# Side-chain requirements of a helical minibinder against cysteine dioxygenase

The site studied on eumetazoan cysteine dioxygenase posed a problem of mixed chemistry. Its β-strands exposed aromatic and aliphatic side chains, which favor burial, among charged and polar groups, which are costly to bury without a partner. A 63-residue helical minibinder had to accommodate both.

Target sequence: MSRYTRNLVDEGNGKFNVIILCWGEGQGSSIHDHADAHCFLKVLDGRLKETQFAWPSESEPEKPLEPTGSRFYKTNEVNYINDSIGLHRVENVSHSDTAASLHVYIPAFDMCQSFDQRTGHKRKCQVTFCSKYGQRTPYKPSSCTK

Starting binder: MKSKIEKLLKNPKVRKAYKKFMELVKDDPKDQLFAVVIIFILAGNDSIEEIFEILIELKKEAS

In silico complex, binder last:
Amino acid sequence: MSRYTRNLVDEGNGKFNVIILCWGEGQGSSIHDHADAHCFLKVLDGRLKETQFAWPSESEPEKPLEPTGSRFYKTNEVNYINDSIGLHRVENVSHSDTAASLHVYIPAFDMCQSFDQRTGHKRKCQVTFCSKYGQRTPYKPSSCTK
Amino acid sequence: MKSKIEKLLKNPKVRKAYKKFMELVKDDPKDQLFAVVIIFILAGNDSIEEIFEILIELKKEAS
């Protein structure tokens, strides 16, 4: 369920990305990698749940992704992940409250992979934005909250 | 603020990311300013409104 919005704050002259994600009630990301980049996630408002997963095994096709742990992050807490740690899904599990988070990608990337939890199959995904620098973009998002 | 950055950098994985960040921006002072401010935001306890104000002002300085 990927109904959260992505709002580009800065492109870092191609060197890094600074992004704000706005999460409606019950919204979550896919299980995804980070394109060999470092990723910081700071919760700005509300709470988010991170579930980490191991990379799928090349020797065991069609195997469900193995969850390796989960943690809740409160406002002002910072999460870090890179591909050597694993994959993750981030979710706003609240049915009543929204959430917001700041993400920093080092270096910048515009493509990553999402993974099917049941099969471990991956799909390339383009990172798109519903707004850039506070202005809405021609991309398709259903809503941007701020 | 400086001590909060030092606490963040005690994590070895975060320290590696910080070094990579600084390496990427080493040749451009505007990018260096951006990186430092972002690190301060990550380490701090600013409200979402304060963070937006910081980011807006940072964009003006970097433009």
């Amino acid at each position: 369920m990927s109904r959260y919005t992505r709002n580009l704050v800065d492109e870092g002259n191609g060197k890094f990305n600074v992004i704000i994600l706005c999460w409606g009630e019950g919204q979550g990301s896919s299980i995804h990698d980070h394109a060999d980049a470092h990723c910081f996630l700071k919760v700005l408002d509300g709470r988010l749940k991170e579930t980490q997963f191991a990379w799928p095994s090349e020797s065991e096709p069609e195997k469900p992704l193995e969850p390796t742990g989960s943690r809740f992050y409160k406002t002002n807490e910072v999460n870090y992940i890179n591909d050597s740690i694993g994959l993750h899904r981030v979710e706003n599990v609240s049915h009543s409250d929204t959430a917001a988070s700041l993400h920093v990608y080092i270096p910048a990337f515009d493509m990553c992979q999402s993974f099917d939890q049941r099969t471990g199959h991956k799909r390339k995904c383009q990172v798109t934005f519903c707004s850039k620098y506070g202005q809405r973009t021609p991309y398709k998002p259903s809503s941007c909250t701020k | 603020m400086k001590s909060k950055i030092e606490k963040l950098l005690k994590n070895p994985k975060v320290r590696k990311a910080y070094k990579k960040f600084m390496e990427l921006v080493k040749d451009d002072p505007k990018d260096q300013l951006f990186a430092v401010v972002i690190i301060f935001i990550l380490a701090g306890n600013d409200s979402i409104e304060e963070i937006f104000e910081i980011l807006i002002e940072l964009k003006k300085e970097a433009s």

Initially, binder helix 2 lay across the target's Phe16, His38, Phe40, Tyr80 and Ile106, helix 3 reached Val18, Lys42 and Val104, and helix 4 met Val9, Asp10, Ile20 and Leu44. All structures were computed, and every change in binding reflects a model's assessment of the interface rather than a measurement. Each mutant was built from, and compared with, the best design so far, and mutations always refer to the binder.

## 1. F52I/L55V

Incorporating F52I/L55V was predicted to reduce affinity. Both smaller helix 4 residues kept their partners, Ile52 against the target's Ile20 and Val55 against its Val9, but binder Leu42 lost the target's Val104. Thinner hydrophobic coverage may have outweighed new contacts with the target's Asn76 and Leu44. The starting design was retained.

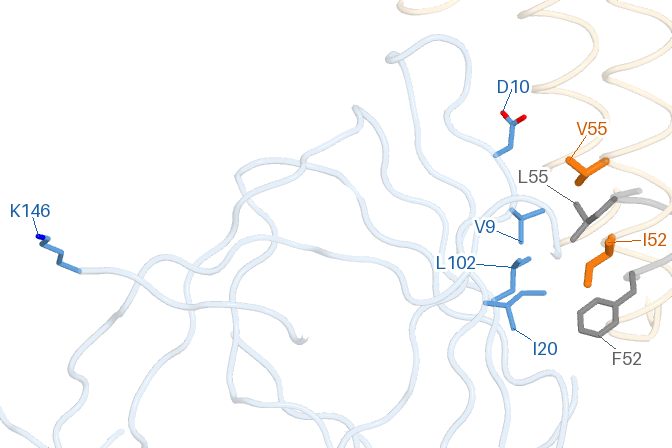
F52I and L55V near the target's Val9, Asp10 and Ile20, with old side chains gray, new ones orange and target residues blue. Dashes in these pictures mark polar contacts in a single prediction; the text counts only contacts that most of the models share.

## 2. V14F/F21Y

With V14F/F21Y, modelled binding was severely compromised. Binder Val14 had rested against the target's Phe40 and Tyr80, and Phe21 against its Phe16 and Ile106. The mutant could not be placed reliably, so added bulk at 14 and a hydroxyl at 21 could not be judged separately. Neither was kept.

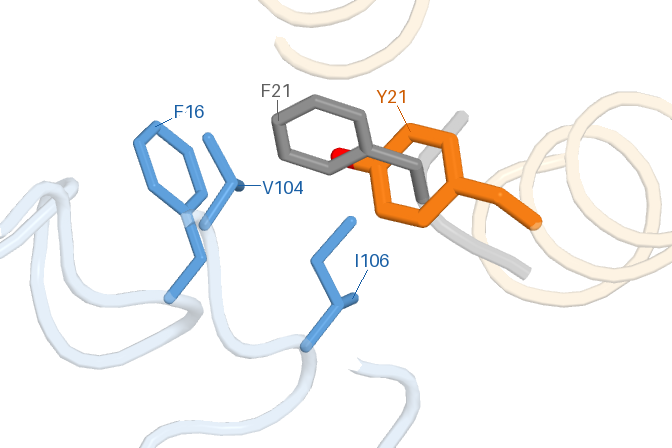
F21Y beside the target's Phe16, Val104 and Ile106.

## 3. A17S/F52L

The central finding for A17S/F52L was a much weaker predicted interaction, with no dependable binding mode. Serine introduced a hydroxyl where binder Ala17 had faced the target's His38 and Phe40, while leucine removed the ring covering its Ile20. Either could have disturbed nonpolar packing, and both were discarded.

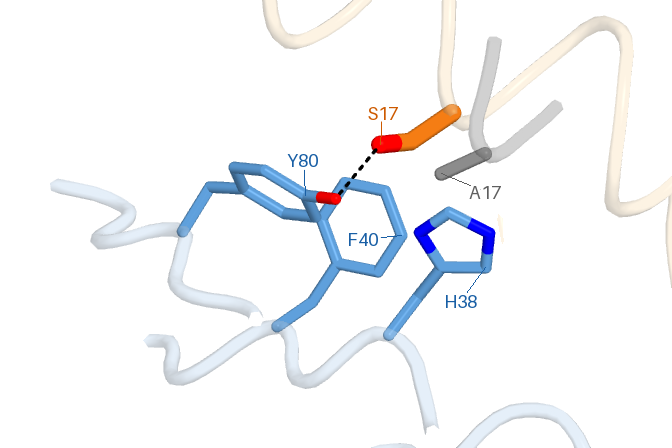
A17S with the target's His38, Phe40 and Tyr80.

## 4. F34E/K59A

For F34E/K59A, predicted affinity worsened sharply and the binder's position became uncertain. Binder Phe34 had contacted the target's Phe16 and Asp10, and Lys59 had formed a salt bridge with that same aspartate. Removing the positive partner while adding a nearby carboxylate plausibly replaced attraction with repulsion. The pair was dropped.

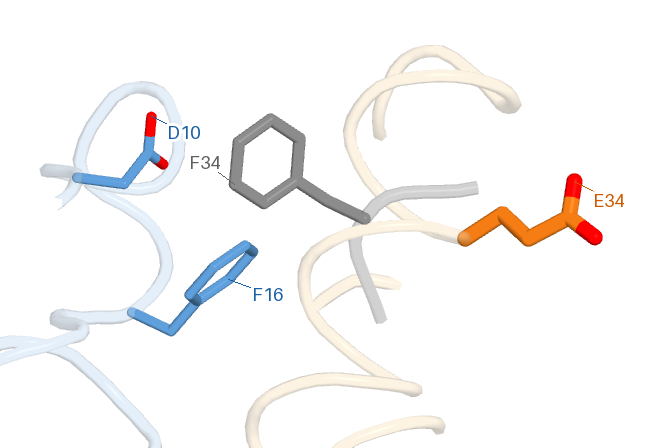
F34E laid onto the earlier design's pose, near the target's Asp10 and Phe16.

## 5. L8I/L24F

By the model's reckoning, L8I/L24F was a far weaker binder than the best design so far, and it was set aside. Binder Leu8 had made no steady target contact, whereas Leu24 had touched the target's Pro107. A rigid ring might have crowded that loop, but without a credible complex the cause remained open.

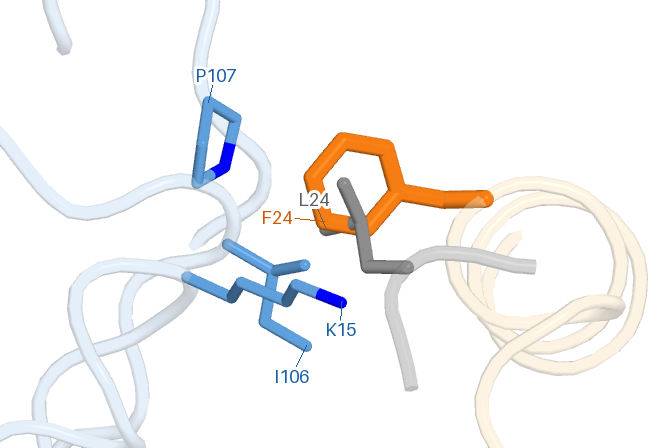
L24F near the target's Lys15, Ile106 and Pro107.

## 6. A17W/F21E

Introducing A17W/F21E was expected to reduce affinity greatly, and no trustworthy arrangement emerged. Tryptophan probably demanded too much room against the target's His38 and Phe40, while glutamate put a charge where binder Phe21 had met the target's hydrophobic Phe16 and Ile106. Neither was carried forward.

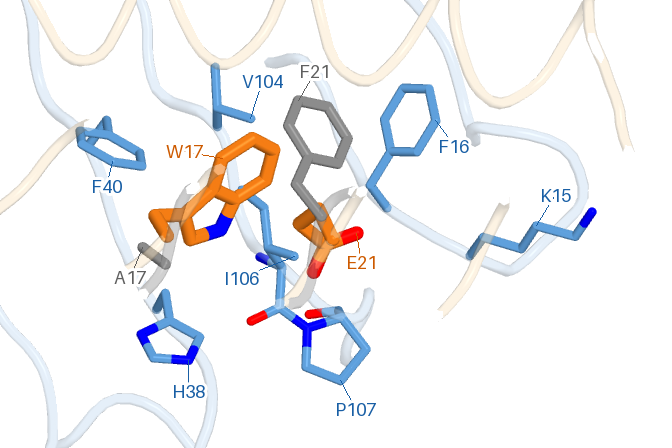
A17W and F21E superimposed on the earlier design's pose, with the target's Phe16, His38, Phe40 and Ile106.

## 7. K20N/L42F

If K20N/L42F were made, the model suggested, binding would be compromised. Binder Asn20 hydrogen-bonded to the target's His38 but lacked the lysine's contact with Ile106. Binder Phe42 kept the target's Phe40 and Val104 and reached its Leu41, Lys42, Val78 and Leu102. Elsewhere, binder Asp31 lost its hydrogen bond to the target's Asn13, Ile38 lost Val104, and binder Lys4 approached the like-charged target Lys42. These costs apparently outweighed the ring's wider reach, and the mutant was rejected.

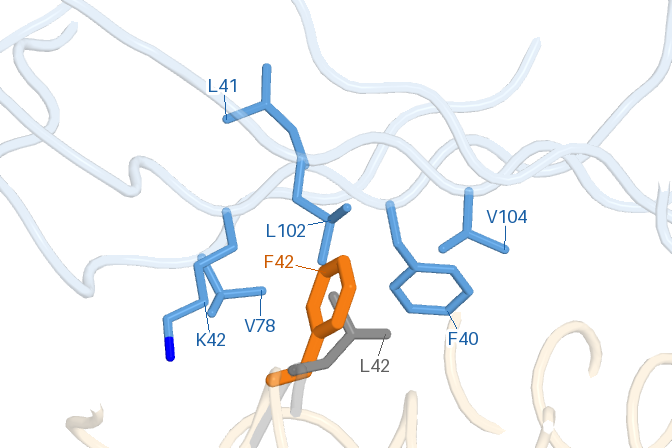
L42F among the target's Phe40, Lys42, Val78, Leu102 and Val104.

## 8. D28Q/N45Q

The notable feature of D28Q/N45Q was its greatly weakened predicted interaction, without a reliable docking geometry. Both positions lay in binder loops, Asp28 only grazing the target's Asn13 and Lys15, and Asn45 its Lys42 and Asn76. Such marginal contacts did not explain the loss, although altered loop geometry might. The starting design stood.

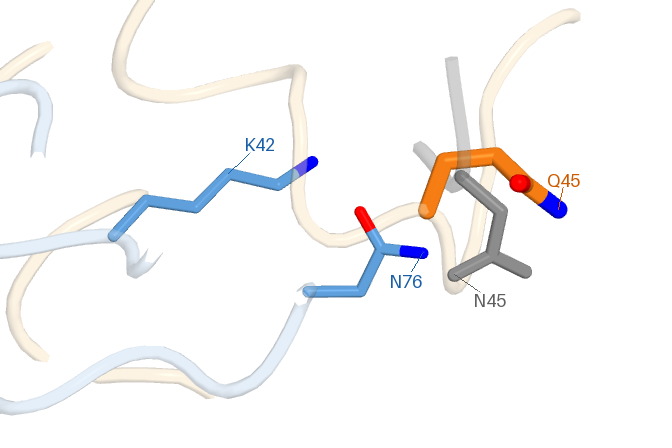
N45Q laid onto the earlier design's pose, beside the target's Lys42 and Asn76.

## 9. K13F/K59S

With K13F/K59S, computed affinity fell steeply and the complex was poorly defined. A ring replaced the flexible binder Lys13 against the target's Tyr80 and Ile85, and serine was too short and lacked the charge to reproduce Lys59's salt bridge with the target's Asp10. This echoed mutant 4, although neither isolated position 59. Both mutations were abandoned.

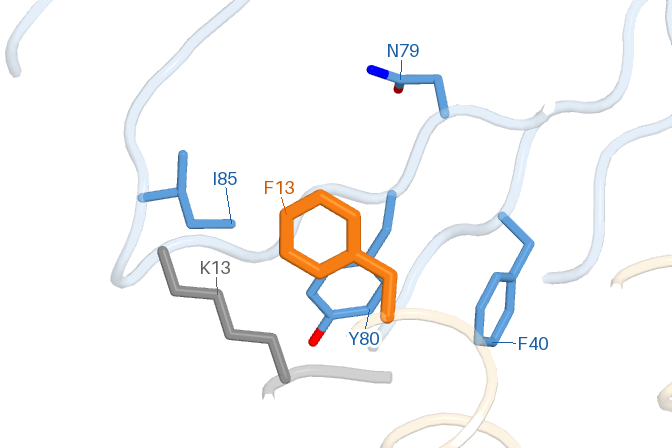
K13F superimposed on the earlier design's pose, near the target's Phe40, Tyr80 and Ile85.

## 10. D28Y/I41E

The model judged D28Y/I41E a much weaker binder and could not position it with confidence. Binder Ile41 had formed a backbone hydrogen bond with the target's Lys42. Glutamate might seem suited to a neighboring lysine, but it also removed a hydrophobic side chain, and the simultaneous loss of binder Asp28 near the target's Lys15 confounded interpretation. Neither mutation survived.

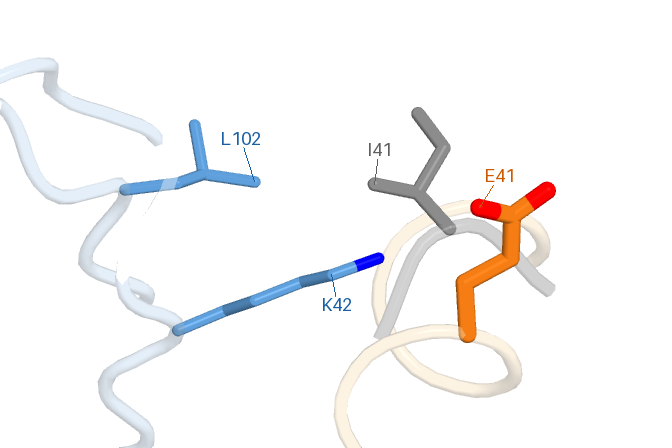
I41E with the target's Lys42 and Leu102.

## 11. L24V/I39M

Incorporating L24V/I39M was predicted to boost affinity. The shorter binder Val24 met the target's Lys15 instead of Pro107, while position 39 still had no steady target contact. New hydrogen bonds involving backbone atoms joined binder Leu42 to the target's Lys42, and Lys59 to its Val9, suggesting a better-seated binder. This became the best design so far.

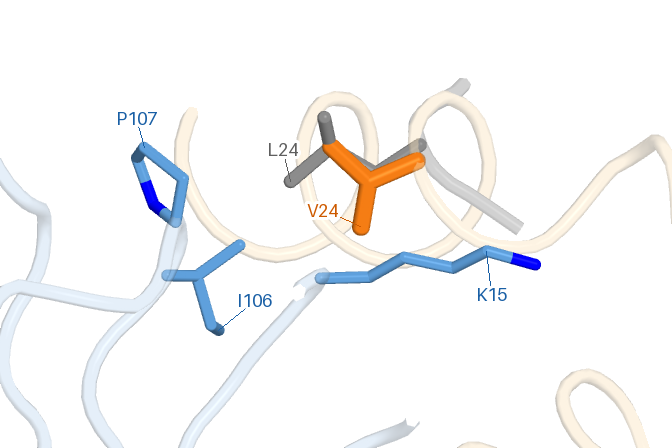
L24V near the target's Lys15, Ile106 and Pro107.

## 12. F21Y/F52Y

Were F21Y/F52Y made, binding would probably be badly compromised, according to the model. Binder Tyr21 still met the target's Phe16, Val104 and Ile106, and Tyr52 its Ile20, but both carried hydroxyls onto nonpolar surfaces, where shedding water is likely to be costly. Binder Lys20 also lost the target's Ile106, Ile38 lost Val104, and Lys59 lost its hydrogen bond to Val9. Mutant 11 was retained.

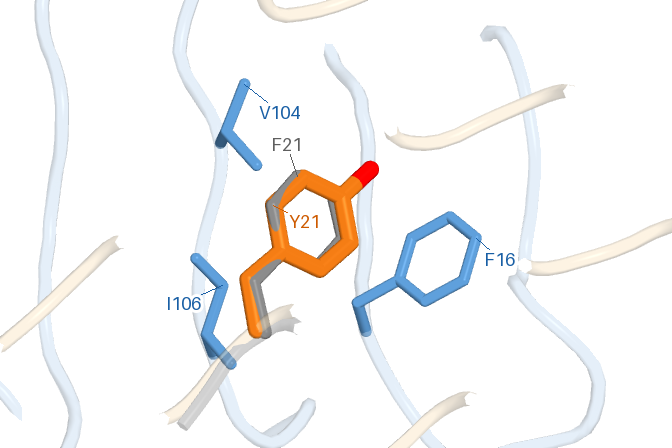
F21Y against the target's Phe16, Val104 and Ile106.

## 13. K13W/K20M

The main point about K13W/K20M was that it weakened the predicted interaction. The binder shifted, with Trp13 meeting the target's Phe40 and Val78 rather than Tyr80 and Ile85, and Met20 adding Phe40 and Tyr80 to the lysine's partners. Meanwhile binder Val14 lost the target's Phe40, and Ala17 lost His38 and Tyr80. The new hydrophobic groups seemed to displace existing packing, and they were not kept.

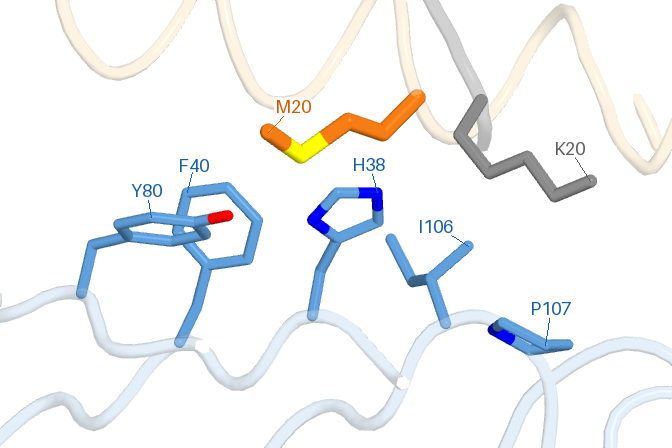
K20M with the target's His38, Phe40, Tyr80 and Ile106.

## 14. I38E/L42E

For I38E/L42E, predicted affinity worsened drastically and no convincing complex formed. Binder Ile38 had covered the target's Val18 and Val104, and Leu42 its Phe40. Carboxylates would be poorly solvated against this nonpolar floor and might repel each other from successive helical turns. The mutant was discarded.

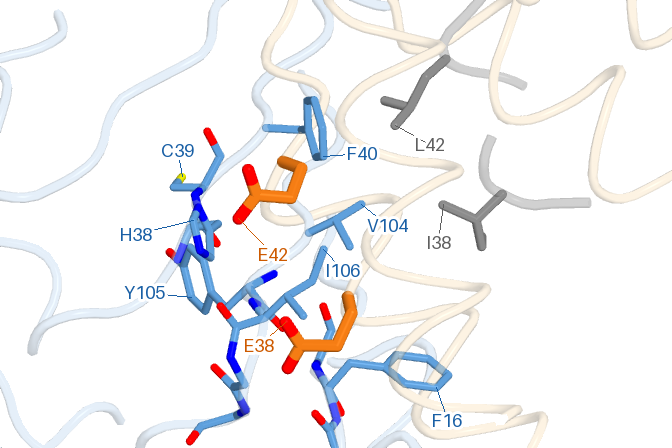
L42E and I38E laid onto the earlier design's pose, with target residues including Phe16, Phe40 and Val104.

## 15. A17G/I51V

By the model's estimate, A17G/I51V was a stronger binder than the best design so far. Binder Gly17 only brushed the target's His38, Phe40 and Tyr80, which alanine had contacted firmly, and position 51 stayed marginal to the target's Leu44. Binder Val24 gained the target's Ile106, while Ile38 lost Val104. Removing the methyl may have let helix 2 settle, consistent with the poor results of the serine and tryptophan mutants, though its effect was not isolated. Both mutations were carried forward.

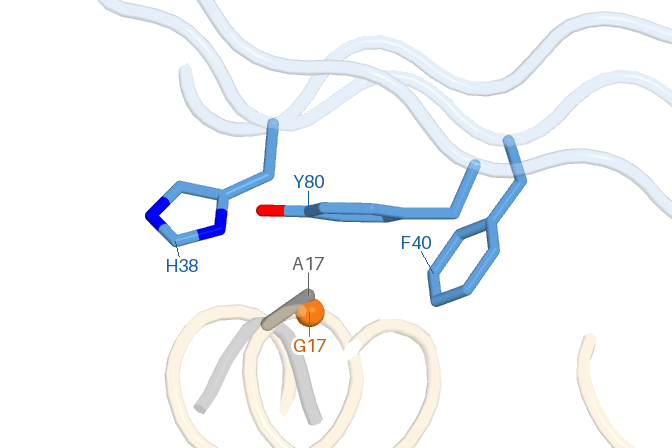
A17G facing the target's His38, Phe40 and Tyr80.

## 16. L8M/V14F

Adding L8M/V14F was expected to raise affinity. Binder Leu8 by then touched the target's Val78, and methionine extended this to Phe40. Binder Phe14 reached the target's Val78, Asn79 and Tyr80, where valine had met only Phe40. Binder Ile38 regained the target's Val104, and Met39 joined the packing around Phe40. V14F had fared badly in mutant 2, so either F21Y was responsible there or the ring needed its new surroundings, perhaps including Gly17. Both mutations were kept.

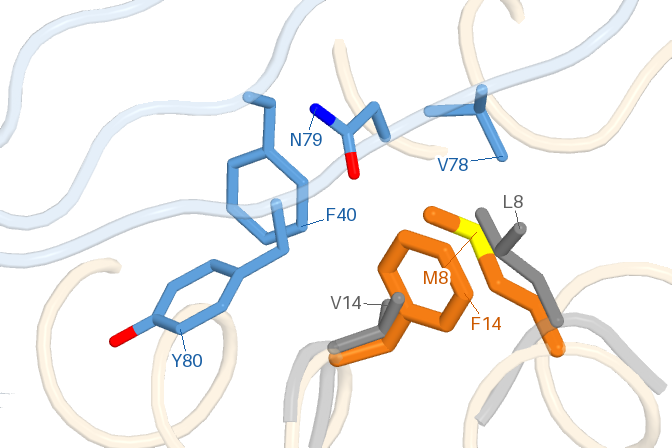
V14F and L8M with the target's Phe40, Val78, Asn79 and Tyr80.

## What the target wanted from a binder

The best design overall was mutant 16, carrying L8M/V14F/A17G/L24V/I39M/I51V. It was predicted to bind far better than the starting design, through a confidently modelled interface.

Final binder: MKSKIEKMLKNPKFRKGYKKFMEVVKDDPKDQLFAVVIMFILAGNDSIEEVFEILIELKKEAS

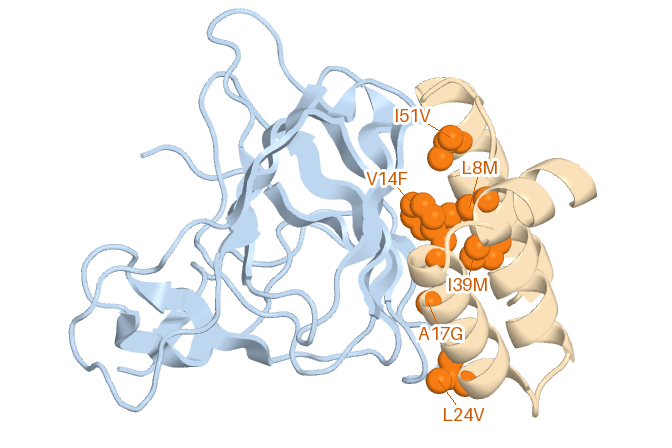
The whole final complex, with the target pale blue, the binder pale orange and side chains differing from the start as orange spheres.

Because mutations came in pairs, individual preferences remained inferences. The predictions favored nonpolar coverage of the target's Phe40 and its neighbors by binder Met8, Phe14, Met39 and Leu42, with small residues at 17 and 24. They favored keeping phenylalanine at 21, 34 and 52, against the target's Phe16, Ile106 and Ile20, and aliphatic Ile38 and Leu55 over its valines.

Around this core, the favored designs paired binder Asp31 with the target's Asn13 and Lys15, and Lys59 with its Asp10. They also preserved flexible lysines at 13 and 20, aspartate at 28, and backbone hydrogen bonds from Ile41 and Gly44 to the target's Lys42. The predictions argued against carboxylates or hydroxyls on the hydrophobic face, large rings at 13, 17 and 24, and added bulk that gained contacts at the expense of existing ones.